# Side-chain swaps in a minibinder against a SoxY domain protein

The target is an Ig-like SoxY domain-containing protein from Gammaproteobacteria. Its binding site combines exposed strand edges, which offer backbone hydrogen bonds, with an aromatic patch formed by a loop and a helix.

Target sequence: MNRRNFLKKSFLTAAVFATTASLLVIPKKTFAAWPKKSFDITDLGESIKSVYGHNDTTETTKVKLKAPDIAENGAIVPINIKTSLKNVESIMLFIENNPQPLSSGYNLTSKSVPSIGTRVKMGKTSNVIAAVKSDGKVYTASKEVKVTIGGCGG

Starting minibinder, 65 residues: GVRVTYTITEDSDGNAVLTITFTDEDDPSKRTVRPTTFSPNSDYSGMEVYQRHDGKAYRITLEKQ

This is the structural model for those sequences.
């Protein structure tokens, strides 16, 4: 009994060092290259998964998405995004019903303020989805923008 | 191809405006301008902007002046 307990302690010490060193080689930054290929994806869920490596998202009121209820010119739809979330890594903008949903994106530094205003092209009525990566987690807000093509051309 | 350039200016409200210009190299009169507004006190150095233009995606890395 005593011999087994002594040997177990000795071997556990050596094994712990070896296993911990091997397990830490997992790449933590999936965006060493920027998400270029994600722009070619045609499915919303797959485009999100391509950008982040997963599609686990959480809706939150801490992501503030400002967009018109009705856009009379789908070529230049104004979008504003800001957030009270901390340590924002990126802001990505998806237009669900565009042929390729990923519209634009912003990779931030610790010195960036997570507040942007931009314009997007929408071919038809769609949800606009702002996705904010904060502390490694993806948070979203969405809003439907109605596009009135007939109202523009009369 | 396409040439991509940018400027950072200030609008009348004091916001920083990133203006990305896409210029057709075969016809330089064909230009597309994409404005993006940032908070006036944001430090933009090292920020990356990913922008679609004409079926392709571009990365613009912002640099300190």
């Amino acid at each position: 009994m005593n011999r087994r307990n002594f040997l177990k302690k000795s071997f556990l010490t050596a094994a712990v060092f070896a296993t911990t060193a091997s397990l830490l080689v997992i790449p933590k930054k999936t965006f060493a290259a920027w998400p270029k290929k994600s722009f070619d994806i045609t499915d919303l869920g797959e485009s999100i998964k391509s950008v982040y490596g997963h599609n686990d998202t959480t809706e939150t009121t801490k992501v503030k998405l400002k967009a018109p209820d009705i856009a009379e010119n789908g070529a230049i739809v104004p979008i504003n995004i800001k957030t009270s979330l901390k340590n924002v890594e990126s802001i990505m903008l998806f237009i669900e019903n565009n042929p390729q949903p990923l519209s634009s994106g912003y990779n931030l530094t610790s010195k960036s303020v997570p507040s942007i205003g931009t314009r997007v092209k929408m071919g038809k009525t769609s949800n606009v989805i702002a996705a904010v990566k904060s502390d490694g987690k993806v948070y979203t807000a969405s809003k439907e923008v109605k596009v009135t093509i007939g109202g523009c051309g009369g | 191809g396409v040439r991509v350039t940018y400027t950072i200016t200030e609008d009348s409200d004091g916001n920083a405006v990133l203006t990305i210009t896409f210029t057709d190299e075969d016809d330089p009169s064909k230009r597309t301008v994409r404005p993006t507004t940032f908070s006036p006190n944001s430090d933009y150095s090292g920020m990356e902007v990913y922008q679609r233009h004409d079926g392709k995606a571009y990365r613009i890395t912002l640099e300190k002046q």

Binder strands 3 and 4 pair with the target's backbone, while strands 4 and 5 cover target Trp34 and Phe39. Each round applies swaps to the best binder so far, called the parent. All structures and changes in binding described here are computational predictions rather than experimental observations.

## Round 1: P35L, S42V and Y50Q

Binder Pro35 on strand 3 grazes the target, loop residue Ser42 hydrogen-bonds to target Val113, and Tyr50 on strand 4 lies among target Trp34, Pro35, Phe39 and Met92. Predicted affinity is essentially unchanged, and the parent stays. Val42 loses the hydrogen bond, but Gln50 retains both aromatic neighbours and the backbone pairing with target Gly105, which may suffice.

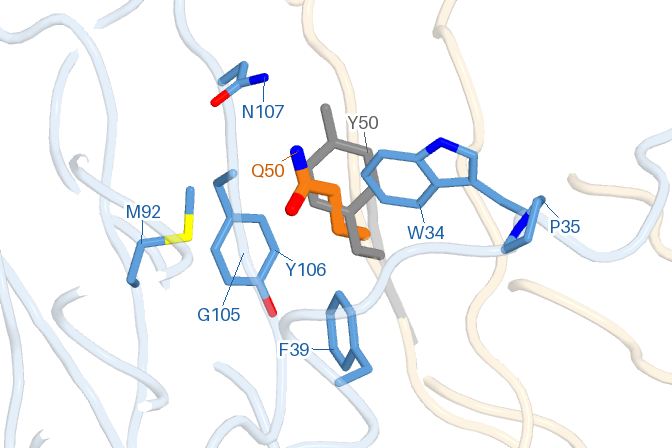
Y50Q near target Trp34 and Phe39, with the old side chain gray, the new one orange and target residues blue. These views use one predicted model apiece and draw its polar contacts as dashes; a bond that most other predictions lack is treated as absent in the text.

## Round 2: T36I, S45D and R52N

Thr36 on strand 3 contacts target Tyr106, loop residue Ser45 skims target Thr109, and Arg52 on strand 4 hydrogen-bonds to the backbone of target Phe39 and Leu102. The variant is predicted to bind better and becomes the parent. Ile36 and Asp45 keep the same neighbours, while Asn52 pairs backbone to backbone with target Ser103. Longer strand pairing may help, although no swap is isolated.

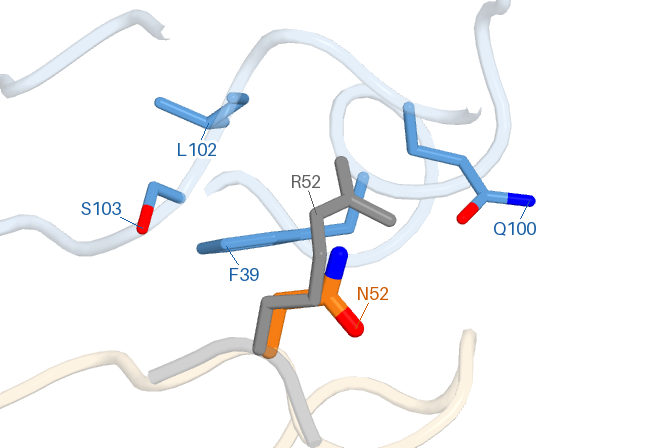
R52N near target Phe39 and Ser103, with the old binder overlaid on the new pose.

## Round 3: A16I

Ala16 on strand 2 has no lasting contact with the target. The variant is level by the score and is not kept. Isoleucine finds no steady partner either, so its extra bulk probably contributes little.

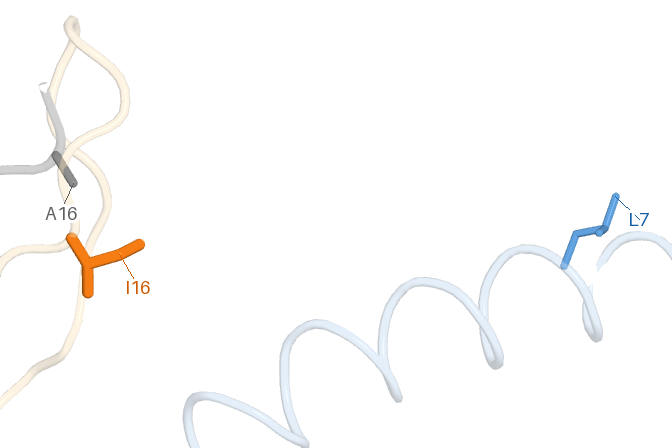
A16I with target Leu7.

## Round 4: S39Y, G46Q and E48A

Loop residue Ser39 touches target Val113; on strand 4, Gly46 skims target Thr109 and Glu48 pairs with target Asn107. Predicted affinity falls. Tyr39 pairs with target Ser115, and Gln46 and Ala48 reach target Phe31, but binder Ser42 and Asp43 lose their hydrogen bonds, perhaps outweighing those gains.

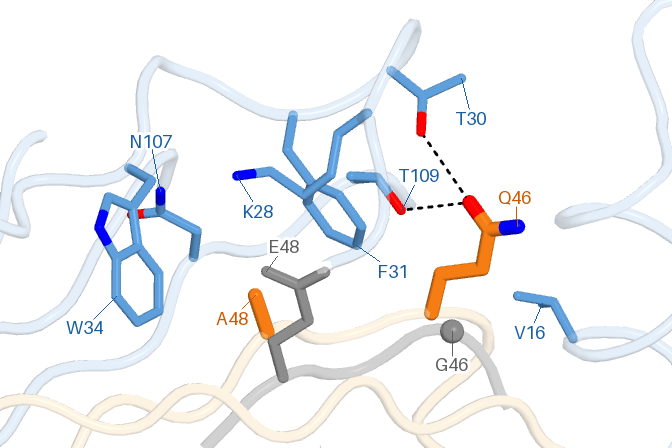
E48A and G46Q near target Phe31, Asn107 and Thr109.

## Round 5: Y6R, R59D and L62I

Tyr6 on strand 1 grazes target Ala14. On strand 5, Arg59 rests against target Trp34 and Leu62 has no partner. This is a far poorer predicted binder. None of the new residues holds a target contact, and aspartate plausibly forfeits the attraction between a cation and the tryptophan ring.

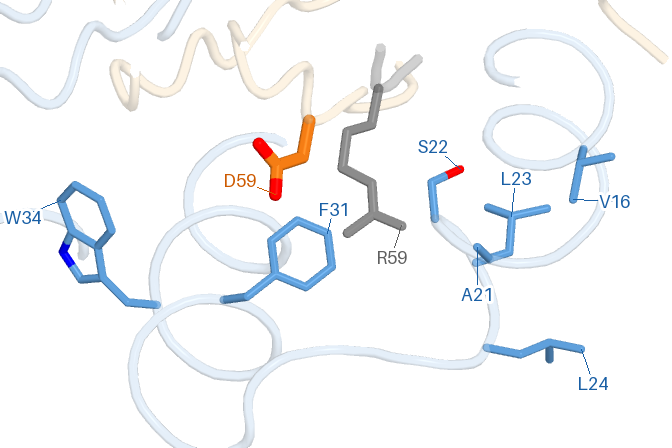
R59D near target Phe31 and Trp34.

## Round 6: L18K, E48K and Y50M

Leu18 on strand 2 lies outside the interface, Glu48 pairs with target Asn107, and Tyr50 covers the aromatic patch. Predicted affinity falls sharply. Backbone pairing survives, but Met50 misses target Pro35 and Met92, and binder Arg59 leaves target Trp34. Thinner coverage could be responsible, as could a fold disturbed by Lys18.

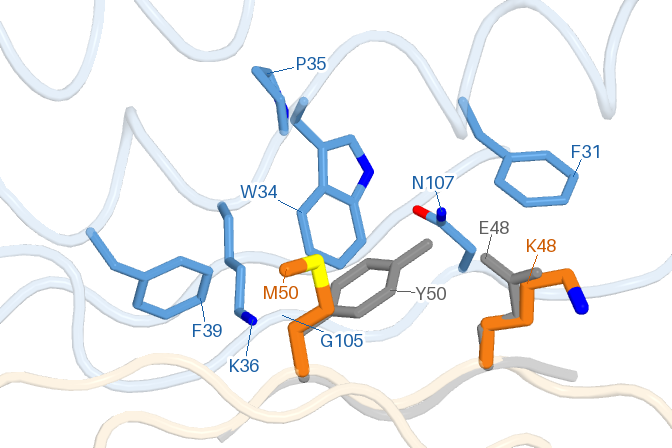
Y50M and E48K near target Trp34, Phe39 and Asn107.

## Round 7: E10L, M47F and R59V

Glu10 on strand 1 has no partner, Met47 on strand 4 touches target Leu108, and Arg59 meets target Trp34. The variant is inferior by the score. Phe47 adds contacts, including target Tyr106 and Ile116, but short Val59 misses the tryptophan and binder Phe38 loses target Ile116, which may cost more.

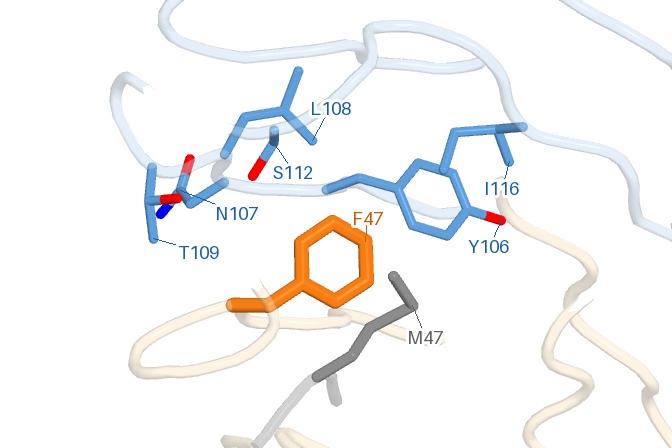
M47F among target Tyr106, Leu108 and Ile116.

## Round 8: N41H, V49M and A57V

Loop residue Asn41 grazes target Val113, Val49 on strand 4 touches target Tyr106, and Ala57 on strand 5 fits against target Trp34 and Phe39. The design is predicted to bind worse. Val57 loses the tryptophan and binder Tyr50 loses target Met92, suggesting that the branched side chain crowds the patch.

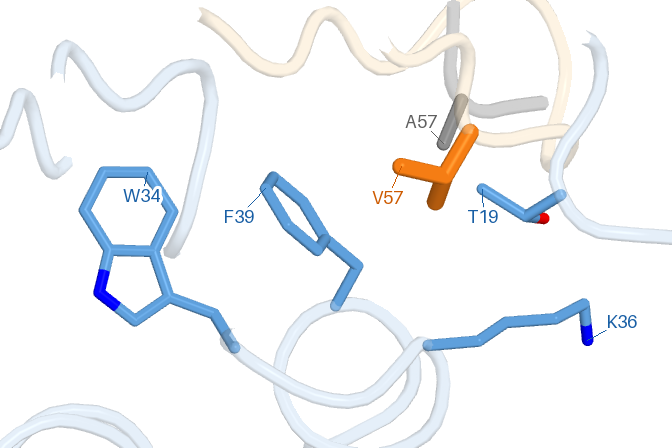
A57V beside target Trp34, Lys36 and Phe39.

## Round 9: D45T

Asp45 makes only glancing contact with target Thr109. Predicted affinity holds steady, and the parent is retained. Threonine is similarly peripheral, so the negative charge appears dispensable.

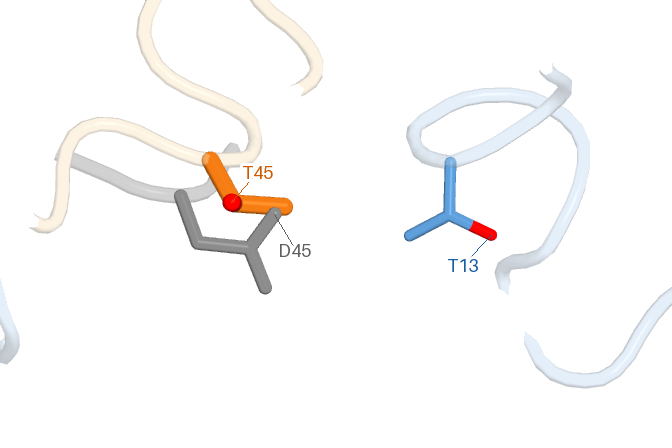
D45T with target Thr13.

## Round 10: D45G

The same aspartate beside target Thr109 now gives up its side chain altogether. Predicted binding is comparable, and Asp45 stays. Glycine still skims that threonine, suggesting that this parent gains little from a side chain here.

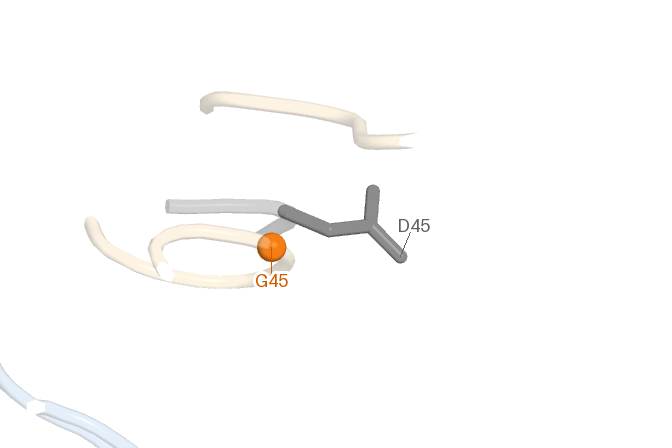
D45G, with no target residue near enough to draw.

## Round 11: Y44W

Loop residue Tyr44 leans on target Leu7. Predicted affinity rises, and Trp44 is carried forward. The tryptophan only brushes target Lys111 and Ser112, but the binder resettles, with hydrogen bonds from Asp45 to target Thr109 and from binder Pro35 to target Thr118. The benefit therefore seems indirect.

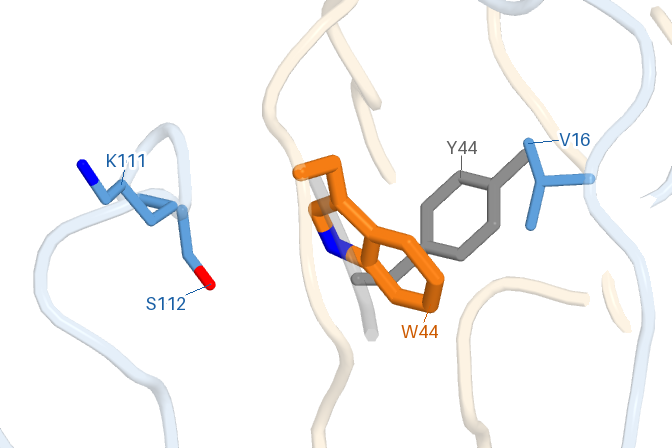
Y44W near target Lys111 and Ser112, with the old binder overlaid on the new pose.

## Round 12: I8V, W44Y and N52R

Ile8 on strand 1 grazes target Ala14, Trp44 brushes target Lys111, and Asn52 pairs with target Ser103. The result is a poorer predicted binder. Val8 and Tyr44 lack steady contacts, while Arg52 trades the strand pairing for its earlier hydrogen bonds. Any of these changes could contribute.

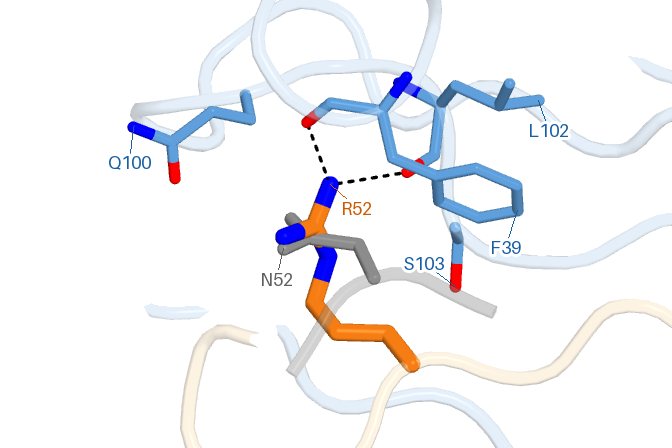
N52R near target Phe39, Leu102 and Ser103.

## Round 13: I8K, G46R and Y50E

Ile8 and Gly46 lightly touch target Ala14 and Thr109 respectively, while Tyr50 spans the aromatic patch. The variant is far inferior by the score. Lys8 makes no contact, Arg46 pairs with target Thr109, and Glu50 loses target Pro35, Met92 and Asn107. Since glutamine was tolerated at position 50, a charge against this nonpolar surface is a plausible cost.

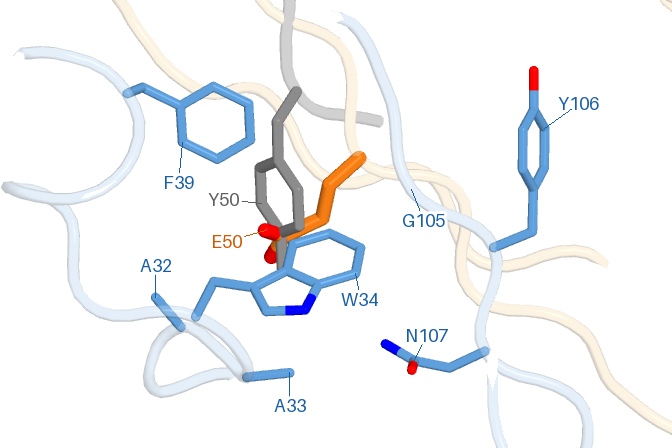
Y50E near target Trp34, Phe39 and Gly105.

## Round 14: I8T

Ile8, at the fringe of target Ala14, now changes alone. Predicted affinity falls. Thr8 has no steady partner, binder Tyr6 leaves target Ala14, and Asp45 releases target Thr109. Isoleucine may support the binder's fold or orientation, since its own slight contact hardly explains the result.

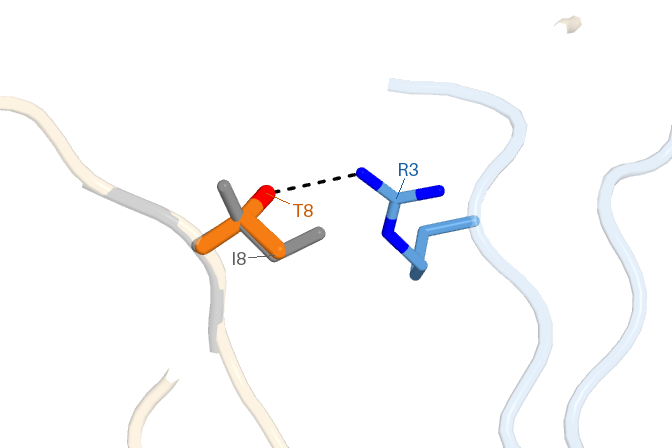
I8T with target Arg3, the old binder overlaid on the new pose.

## Round 15: F22Y, V33T and S42F

Phe22 on strand 2, Val33 on strand 3 and loop residue Ser42 all lack steady target contacts in this parent. The variant is superior by the score, and all three swaps are kept. Phe42 lies against target Ser112 and Pro114, while Tyr22 and Thr33 remain outside the interface. Aromatic rings stack well on proline, making S42F the likeliest contributor, though it is not tested alone.

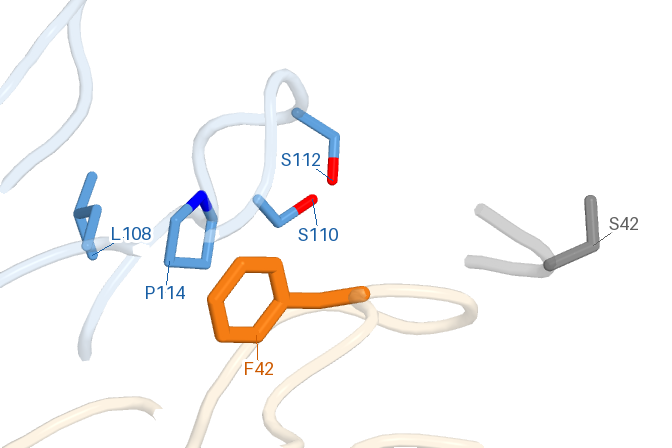
S42F near target Ser112 and Pro114, with the old binder overlaid on the new pose.

## Round 16: R59P

Arg59, resting on target Trp34, is the only residue changed. The design is predicted to bind far worse. Pro59 loses that contact and, lacking an amide hydrogen, probably also disrupts strand 5.

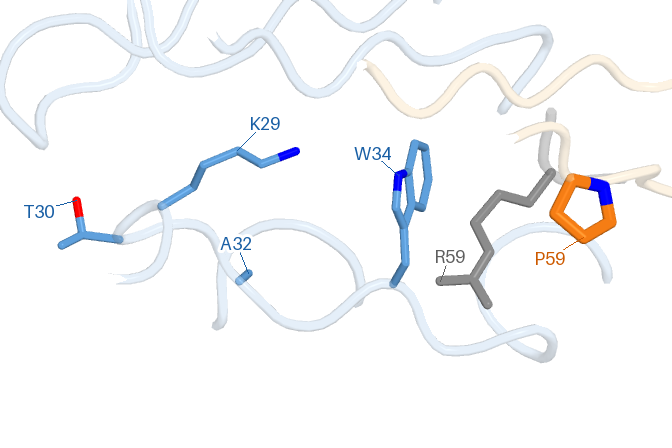
R59P near target Thr30 and Trp34.

## Round 17: V17T, F42K and R59P

Val17 on strand 2 has no partner, Phe42 covers target Ser112 and Pro114, and Arg59 meets target Trp34. Predicted affinity falls steeply. Lys42 loses both loop contacts. Pro59 does touch the tryptophan here, suggesting that contact alone cannot replace arginine's chemistry or backbone geometry.

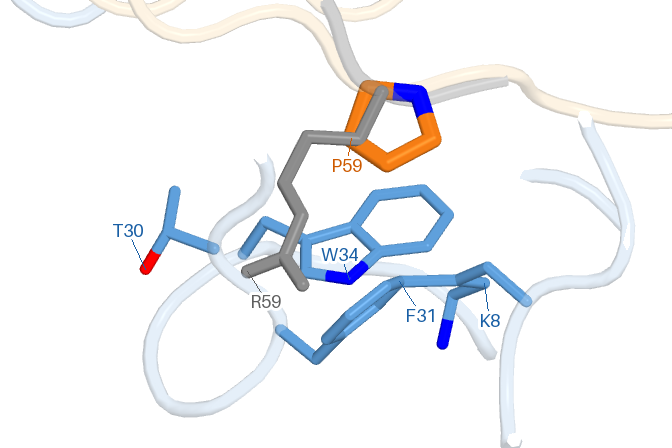
R59P near target Phe31 and Trp34, with the old binder overlaid on the new pose.

## Round 18: T37L, S39N and M47Y

Thr37 on strand 3 and Ser39 hydrogen-bond to target Gly117 and Ser115 respectively, through both backbone and side chain, while Met47 touches target Leu108. This is a much poorer predicted binder. It cannot be placed reliably on the target, so its contacts are unknown. Losing both small hydroxyl side chains along the strand edge is one possible cause.

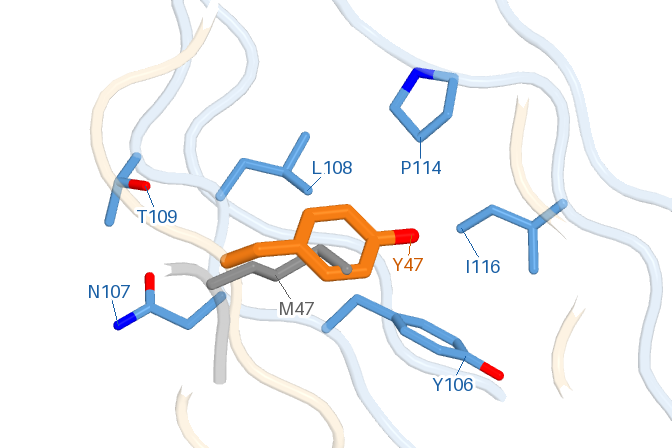
M47Y near target Tyr106 and Leu108, with the variant overlaid on the parent's pose.

## Round 19: F38L, N52S and G55S

Phe38 on strand 3 nestles among target Tyr106, Pro114 and Ile116, Asn52 pairs with target Ser103, and loop residue Gly55 hydrogen-bonds to target Gln100. The variant is predicted to bind worse. Ser52 preserves the pairing, but Leu38 only skims the surface and Ser55 loses its bond, so these two are the likelier causes.

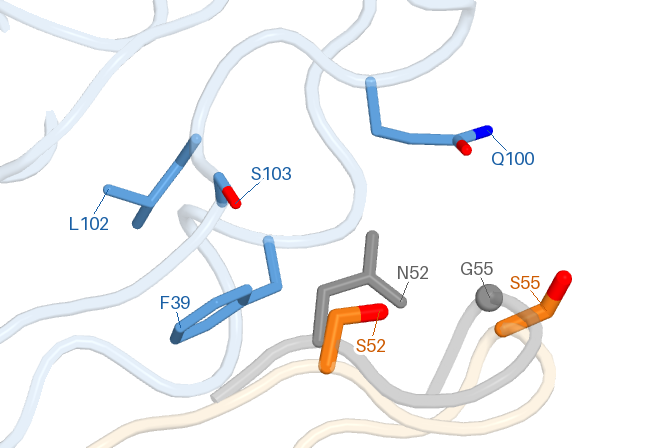
N52S and G55S near target Phe39, Gln100 and Ser103.

## The design with T36I, S45D, R52N, Y44W, F22Y, V33T and S42F

The parent established in round 15 is the best overall and is predicted to bind far better than the starting design.

Final sequence: GVRVTYTITEDSDGNAVLTITYTDEDDPSKRTTRPITFSPNFDWDGMEVYQNHDGKAYRITLEKQ

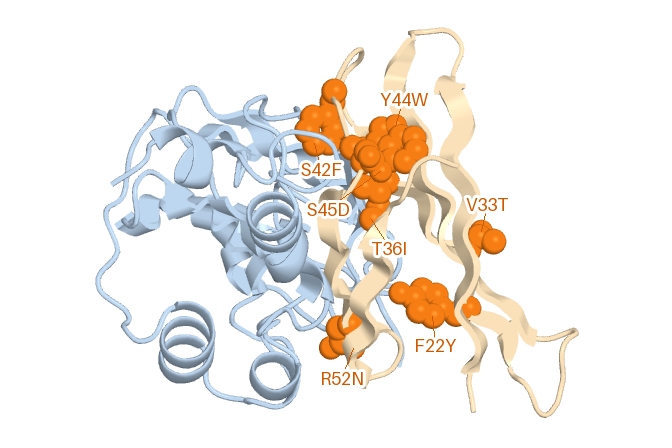
The whole final complex, with the target pale blue, the binder pale orange and side chains that differ from the start as orange spheres.

## What the target asks of a binder

The predictions favor backbone pairing along two target edges: binder positions 37 and 39 with target Gly117 and Ser115, and positions 48, 50 and 52 with target Asn107, Gly105 and Ser103. Small hydroxyl side chains appear to suit 37 and 39, and a short polar residue at 52 permits pairing that arginine does not make.

Over target Trp34 and Phe39, the favored binder presents uncharged Tyr50, small Ala57 and long, cationic Arg59. Nonpolar Ile36, Met47 and Val49 cover target Tyr106 and Leu108, and aromatic Phe38 and Phe42 meet target Pro114. Binder Trp44 and Ile8 are preferred despite little direct contact.

The clearest change to avoid is proline at 59. Evidence from combined swaps also argues, less directly, against other replacements of Arg59, a charge at 50, more bulk at 57, and removing the rings at 38 or 42.